Student: The target is an (S)-ureidoglycine aminohydrolase cupin domain-containing protein from Actinomycetota, possibly just one domain of it: MRAFSVRDAVLEADELDPAQIVSGTPAVSVLELGEGRGIWEITPGVVTDVEHDEIFVVLSGRATIEVEGGPAIEVGPGDVCLLDAGARTTWTVHETLRKVYQAH

The starting design is an 80-residue minibinder: NPAFDFYLALGMFYYRRYKLQFKNVKHYFRLKRIRRAYHRALRRALRRSGGGGAAAEAEFREAYREFLRELAELLREAAQ

Structure prediction before any mutation:
Amino acid sequence: MRAFSVRDAVLEADELDPAQIVSGTPAVSVLELGEGRGIWEITPGVVTDVEHDEIFVVLSGRATIEVEGGPAIEVGPGDVCLLDAGARTTWTVHETLRKVYQAH
Amino acid sequence: NPAFDFYLALGMFYYRRYKLQFKNVKHYFRLKRIRRAYHRALRRALRRSGGGGAAAEAEFREAYREFLRELAELLREAAQ
Repeated sequence: MRAFSVRDAVLEADELDPAQIVSGTPAVSVLELGEGRGIWEITPGVVTDVEHDEIFVVLSGRATIEVEGGPAIEVGPGDVCLLDAGARTTWTVHETLRKVYQAH
Repeated sequence: NPAFDFYLALGMFYYRRYKLQFKNVKHYFRLKRIRRAYHRALRRALRRSGGGGAAAEAEFREAYREFLRELAELLREAAQ
């Protein structure tokens, strides 16, 4: 049995592809928990991504996620979010956002 | 440091190239781990060298070689 505090977990800096940065100086940190699971954090800024299938729960922070061809949705603490593989997203991070995730 | 920036960009280039290529999600996770481990090795080598020099570049090259070896193994495995 292994237990991890999402709030207090110490994450390692991860390189963000400069081509994904639309504005600001967002920085990503991650703690991989294996089997597509982890804790991920991003600081304020605007980034794009092409997603994989993923479920995540936001612990803290706030962002607006826009799916190309779809709506822009604001997410914050306690929200459960589902991302579909191939979705082209733009994340506008308003407050440093930390999430726990399972990617498939 | 231009050498560090170059080797860092190579890791990102290959990650971007293959990130969406795998049908089996376990191969995608392995790609993520391989790239992250490679970039950590580059940062460690840079810190050991005090920001550069010939010794640092040799370490970057060795880290890159290991990254390519692991990537080649992953690609062969994914093609089976």

Where do they meet?

Tutor: At a largely acidic site. Binder helix 1 lies against a target loop at Glu15 and Asp17. Helix 2 offers arginines to target Glu12, Asp14, Glu15 and the strand residue Glu32, while binder Val25, Tyr28 and Phe29 cover a patch formed by target Glu35, Gly36, His52, Ala103 and His104. All structures and binding changes here are computed predictions, not measurements.

Student: How does L20Q+V25Q compare with the start?

Tutor: Computed binding is about the same, so the starting design remains the current lead. In a binder loop, Leu20 only grazes target His52, whereas Gln20 rests on target Val50 and hydrogen-bonds to its backbone. Binder Gln25 keeps valine's contact with target His104 and bonds to that backbone. The new bonds may only repay the cost of taking polar groups out of water.

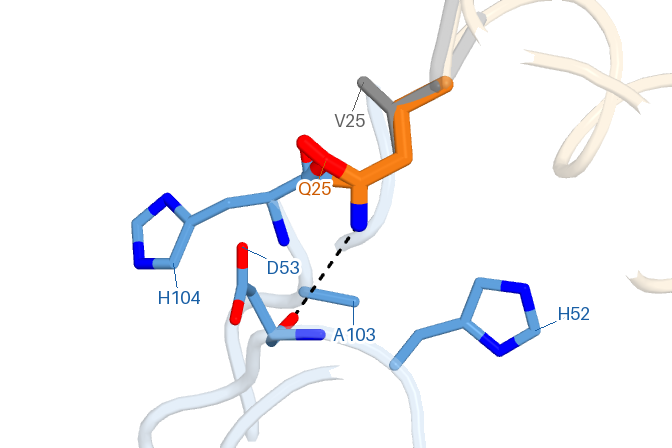
V25Q near target His52, Asp53, Ala103 and His104, with the old side chain gray, the new one orange and target residues blue. In every panel, a dashed line is a polar contact in that particular model; a bond that most other predictions lack is treated as absent in the text.

Student: What about M12F+H39F?

Tutor: The modelled interface improves, and this mutant becomes the current lead. Binder Met12 touches target Glu15 and Asp17, but Phe12 spans Glu15, Leu16, Asp17 and Pro18. Binder Phe39 lies against target Glu15 as histidine does, while binder Leu8 loses that contact. A broad ring covering the loop is a plausible cause, though neither edit is tested alone.

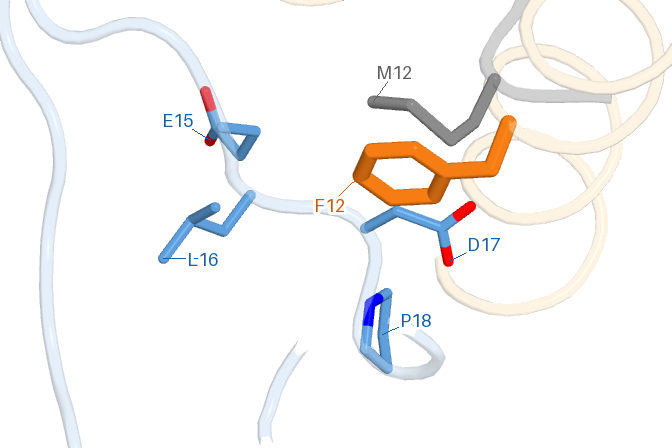
M12F beside target Glu15, Leu16, Asp17 and Pro18.

Student: And F12Y+R36A?

Tutor: Predicted affinity decreases sharply, and the binder has no reliable placement. Tyrosine adds a hydroxyl to the ring covering the target loop, while alanine removes the side chain that forms salt bridges with target Asp14 and Glu32. Either could be responsible.

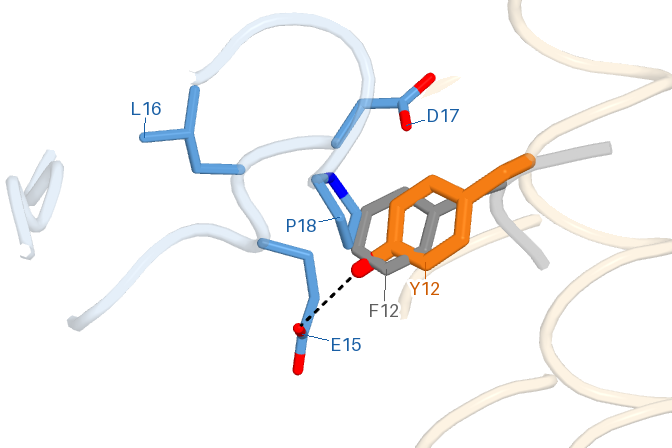
F12Y with target residues Glu15 through Pro18.

Student: What does K19L+V25P do?

Tutor: Computed binding goes down. Binder Lys19, on helix 1, pairs with target Asp49; leucine gives up that salt bridge and leans on target His52. Binder Pro25 retains target His104 but loses valine's contacts with His52 and Ala103. Proline also lacks a backbone amide hydrogen, so it may disturb helix 2.

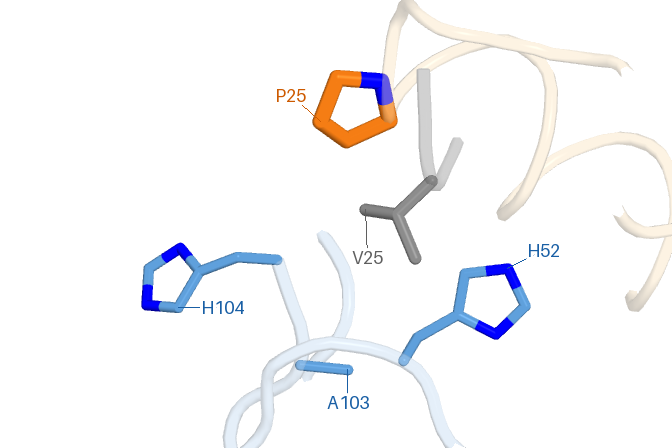
V25P near target His52, Ala103 and His104.

Student: How does F12Y+F39G fare?

Tutor: It is expected to be a much weaker binder, with no dependable bound arrangement. Glycine removes the ring resting on target Glu15 and tends to loosen helices. Tyrosine at binder position 12 now features in two large losses, which casts suspicion on its hydroxyl without isolating it.

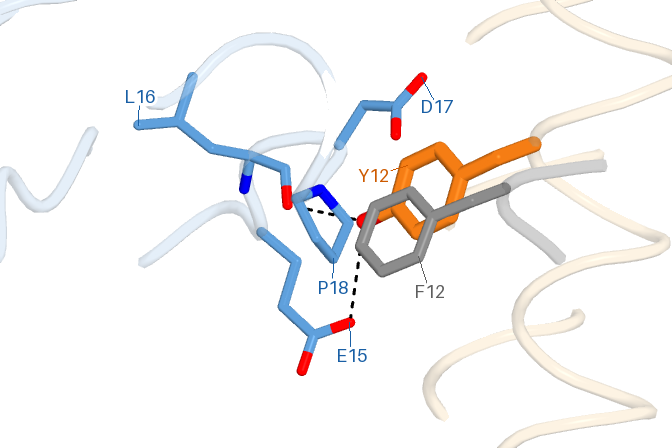
F12Y alongside target Glu15, Leu16, Asp17 and Pro18.

Student: What happens with L8R+F13K?

Tutor: Predicted affinity increases, and both helix 1 edits join the current lead. Binder Leu8 has no lasting target contact, whereas Arg8 forms a salt bridge with target Glu15. Binder Arg36 also gains one with target Glu12. Position 13 has no steady partner before or after, although extra positive charge may suit this acidic surface.

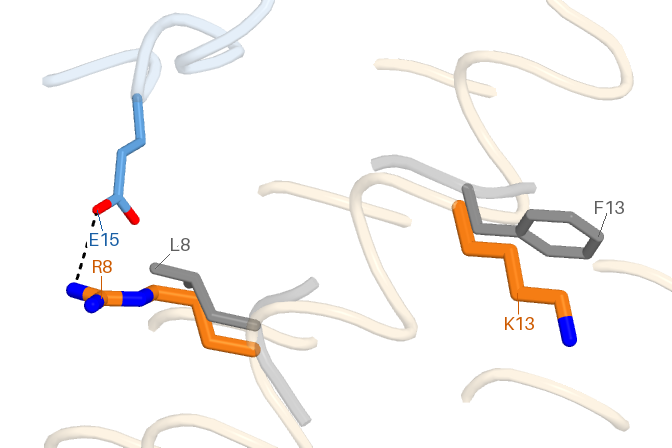
L8R+F13K with target Glu15.

Student: And F6R+A37S?

Tutor: The modelled interface is essentially unchanged, so neither edit is kept. Binder positions 6, on helix 1, and 37, on helix 2, make no sustained target contact in either form. Apparently, adding positive charge just anywhere is not enough.

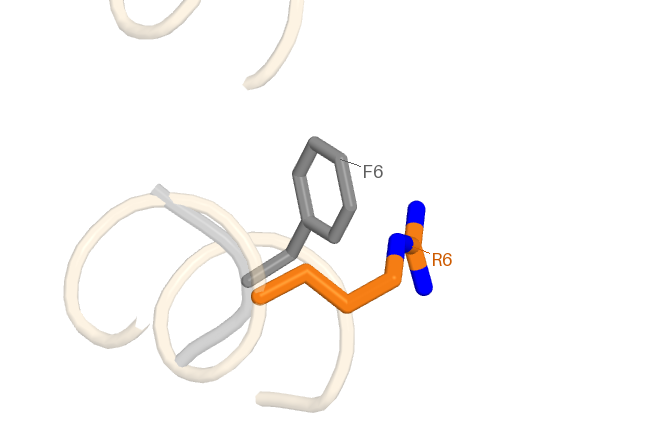
F6R, with no target residue close enough to draw.

Student: What comes of K19E+F39M?

Tutor: The modelled interface deteriorates. Binder Glu19 loses lysine's salt bridge with target Asp49 and only brushes His52, while binder Met39 scarcely reaches target Glu15. Reversing a charge that faces an aspartate is probably costly, and the reduced packing may add to it.

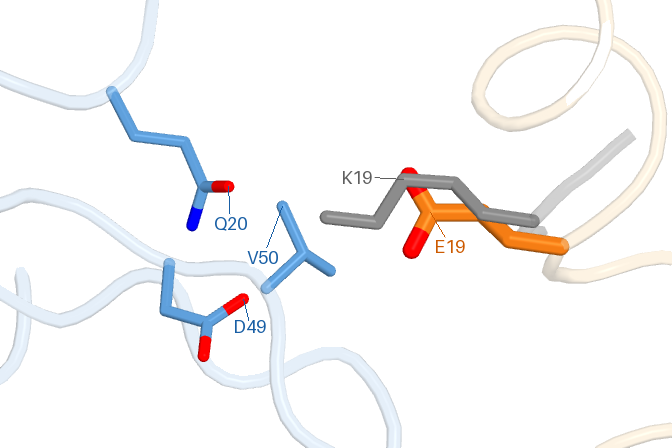
K19E near target Gln20, Asp49 and Val50.

Student: How about R8V+F12K?

Tutor: Computed binding goes down steeply, and no trustworthy pose emerges. Valine cannot replace the salt bridge from binder Arg8 to target Glu15, and lysine lacks the flat face of binder Phe12. Even beside an acidic loop, position 12 may need shape more than charge.

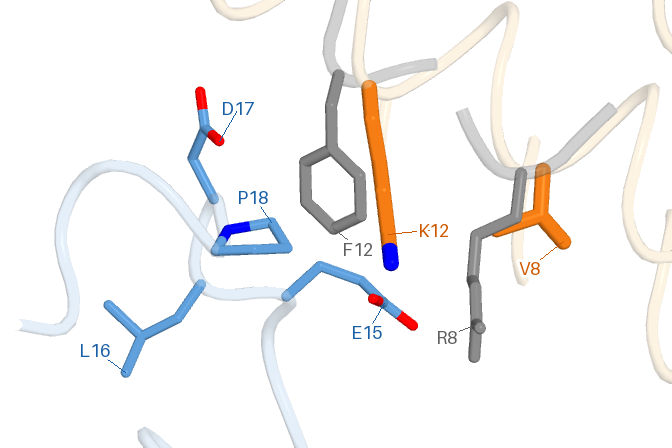
R8V+F12K beside target residues Glu15 through Pro18.

Student: What about R8I+Y28Q?

Tutor: This mutant is expected to be a far weaker binder. Its Ile8 touches target Glu15 but cannot pair with the charge. Binder Gln28 keeps tyrosine's contact with target His52 and adds a hydrogen bond, yet binder Val25 loses target His52 and Ala103. The missing salt bridge and packing probably contribute, though they do not fully explain so large a drop.

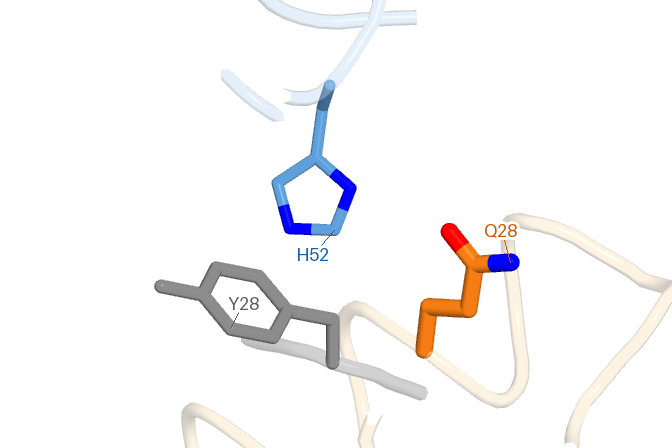
Y28Q next to target His52.

Student: And F39R+A58E?

Tutor: Predicted affinity decreases. Binder Arg39 stays against target Glu15 and adds a salt bridge, but binder Arg36 loses its bridge to target Glu12, and binder Phe29 leaves target Glu32. Position 58, on helix 3, has no steady contact either way. Binder Arg8 already pairs with Glu15, so another arginine may offer little, but the cause is uncertain.

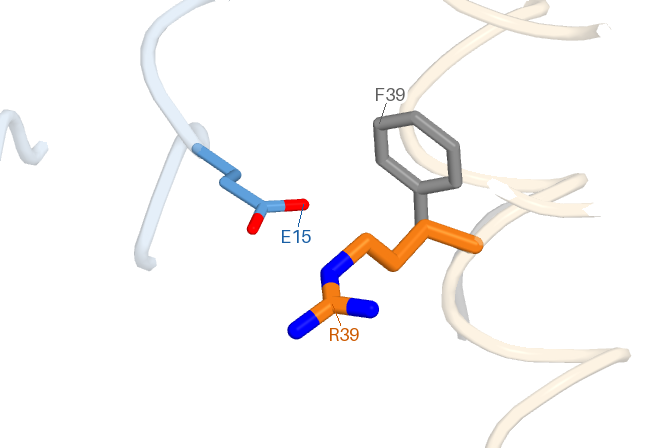
F39R next to target Glu15.

Student: What does N1M+D5E do?

Tutor: Computed binding goes up, making this mutant the current lead. Neither the binder's first residue nor position 5 on helix 1 holds a target contact, before or after. The contacts do not explain this gain.

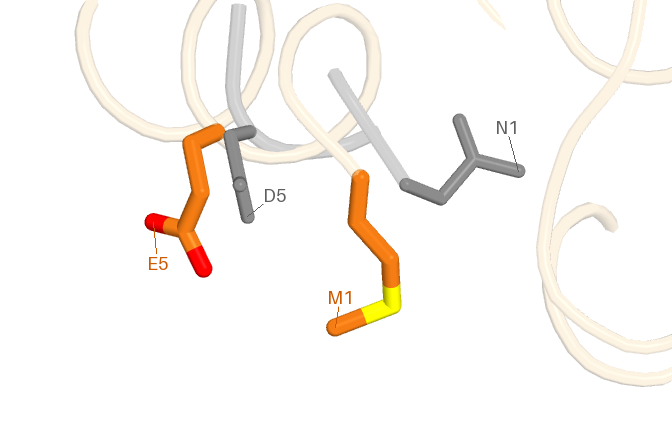
N1M+D5E, with no target residue near enough to show.

Student: How does V25E+Y28R fare?

Tutor: The modelled interface improves, and the current lead takes both edits. Binder Glu25 gives up valine's contact with target Ala103 but hydrogen-bonds to His104. Binder Arg28 lies on target His52, as tyrosine does, and also bonds to the His104 backbone. Elsewhere, binder Arg8 and Lys19 gain bonds to the backbones of target Leu16 and Val50, respectively. Long polar side chains may suit this patch because they can both pack and hydrogen-bond.

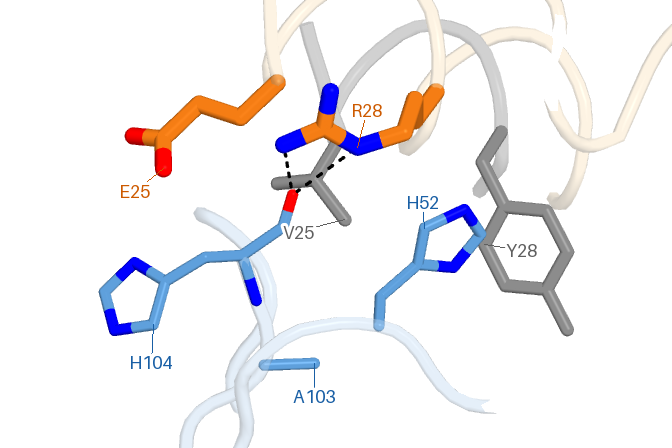
V25E+Y28R near target His52, Ala103 and His104.

Student: What happens with R16Y+F29H?

Tutor: It is expected to be a weaker binder. On helix 1, Tyr16 trades arginine's salt bridge with target Asp17 for hydrogen bonds to Asp17 and Gln20. Binder His29 bonds to the backbones of target Gly36 and Ala103, but lacks phenylalanine's packing against Ala103 and His104. The new bonds seem not to make up for the lost charge pairing and nonpolar contact.

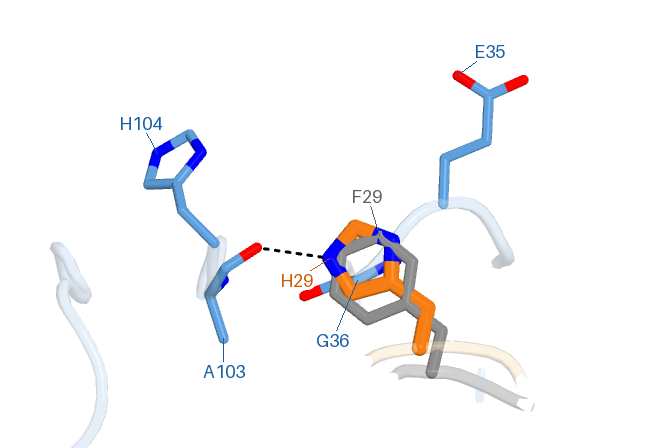
F29H among target Glu35, Gly36, Ala103 and His104.

Student: And R8D+F12Y?

Tutor: The modelled interface deteriorates severely, leaving the binder's position uncertain. Aspartate puts a negative charge where binder Arg8 pairs with target Glu15, so repulsion is likely. Binder Tyr12 is again suspect, and again comes with another potentially damaging edit.

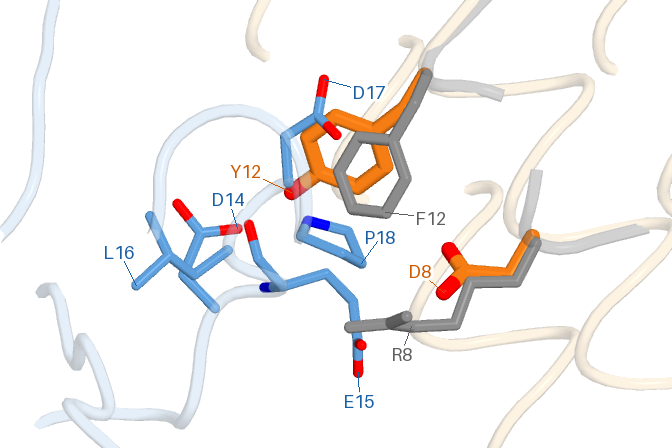
R8D+F12Y laid onto the earlier design's pose, beside target Asp14 through Pro18.

Student: What comes of E25R+F29Y?

Tutor: Computed binding goes down. Binder Arg25 still touches target His104 but loses glutamate's hydrogen bond. Binder Tyr29 bonds to the backbones of target Glu35 and Ala103, while giving up packing against Ala103. As with histidine, a more polar ring at position 29 may be a poor trade, though the charge reversal at 25 could also account for the loss.

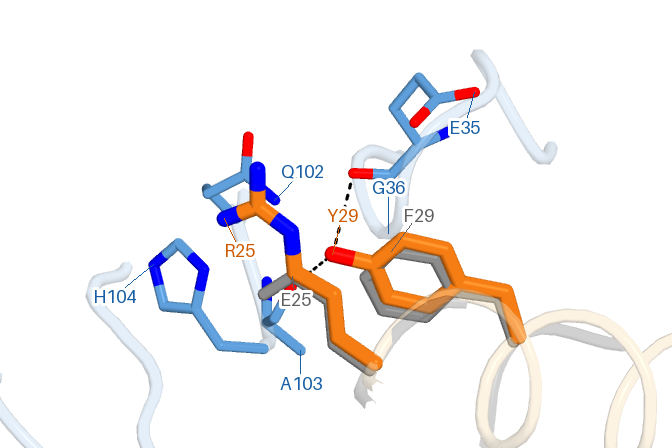
E25R+F29Y near target Glu35, Gly36, Gln102, Ala103 and His104.

Student: How about F12V+E25H?

Tutor: Predicted affinity decreases greatly, and the binder cannot be placed with confidence. Valine is probably too short to cover target Glu15 through Pro18 as binder Phe12 does, and it suits helices less well. Histidine also replaces the binder glutamate that bonds to target His104.

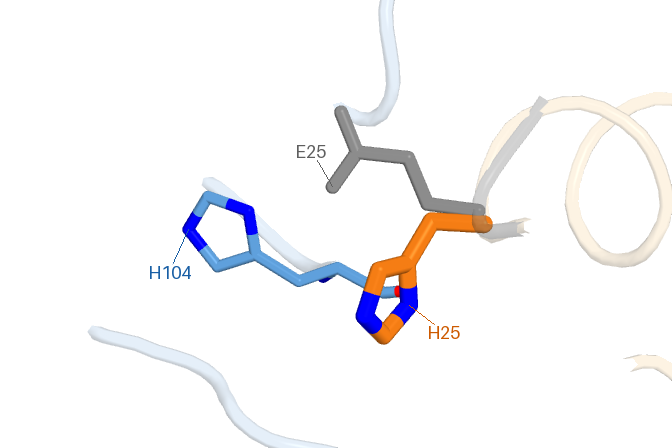
E25H laid onto the earlier design's pose, beside target His104.

Student: What does E25D+R36S do?

Tutor: The modelled interface deteriorates, and the binder shifts. Its shorter Asp25 leaves target His104, bonding to His52 and the Asp53 backbone, close to that residue's like charge. Binder Ser36 offers a hydrogen bond to target Asp14 in place of arginine's salt bridges with Asp14 and Glu32. Target Asp49 now pairs with binder Lys32 instead of Lys19. Side-chain reach may help hold the lead's alignment.

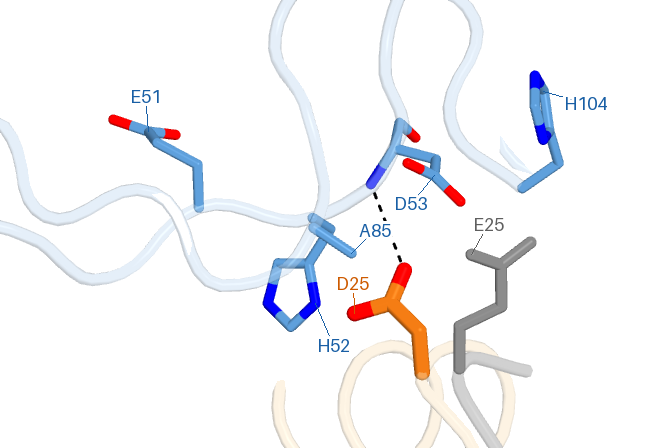
E25D with the old binder laid onto the new pose, near target His52, Asp53, Ala85 and His104.

Student: And P2E+R16Q?

Tutor: Predicted affinity decreases. Binder position 2, early in helix 1, has no stable target contact with either residue. Binder Gln16 only skims target Asp17 and Gln20, whereas Arg16 forms a salt bridge with Asp17. Losing that pair is the likelier cause, consistent with the mutant carrying R16Y.

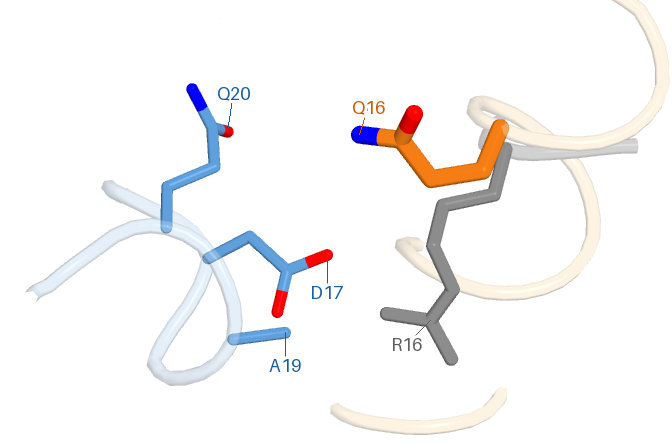
R16Q near target Asp17, Ala19 and Gln20.

Student: Which design comes out best overall?

Tutor: The one carrying N1M+D5E+L8R+M12F+F13K+V25E+Y28R+H39F. It is expected to be a much stronger binder than the start, and its interface is confidently predicted. Its sequence is: MPAFEFYRALGFKYYRRYKLQFKNEKHRFRLKRIRRAYFRALRRALRRSGGGGAAAEAEFREAYREFLRELAELLREAAQ

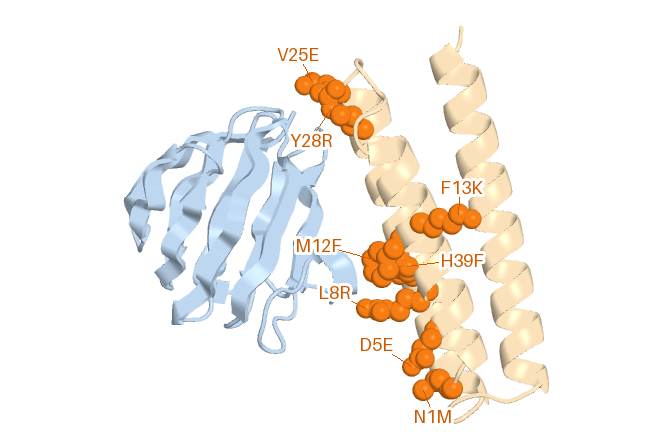
The final complex, with the target pale blue, the binder pale orange and side chains that differ from the start as orange spheres.

Student: So what does this target want from a binder?

Tutor: The predictions favor long, positive side chains placed opposite particular acids: binder Arg8 and Arg43 at target Glu15, Arg16 at target Asp17, and Lys19 at target Asp49. Along helix 2, binder Arg33, Arg35, Arg36 and Arg40 collectively meet target Glu12, Asp14 and Glu32.

They also favor phenylalanine at binder position 12, across target Glu15 through Pro18; at 29, against target Glu35, Gly36, Ala103 and His104; and at 39, on target Glu15. Around target His52 and His104, they prefer the packing and hydrogen bonding of binder Glu25 with Arg28.

Because the edits come in pairs, individual preferences remain inferences. Still, the predictions argue against replacing binder Phe12, removing or reversing the charges at 8, 16, 19 and 36, putting proline or a shorter acid at 25, and trading nonpolar packing at 29 for extra hydrogen bonds.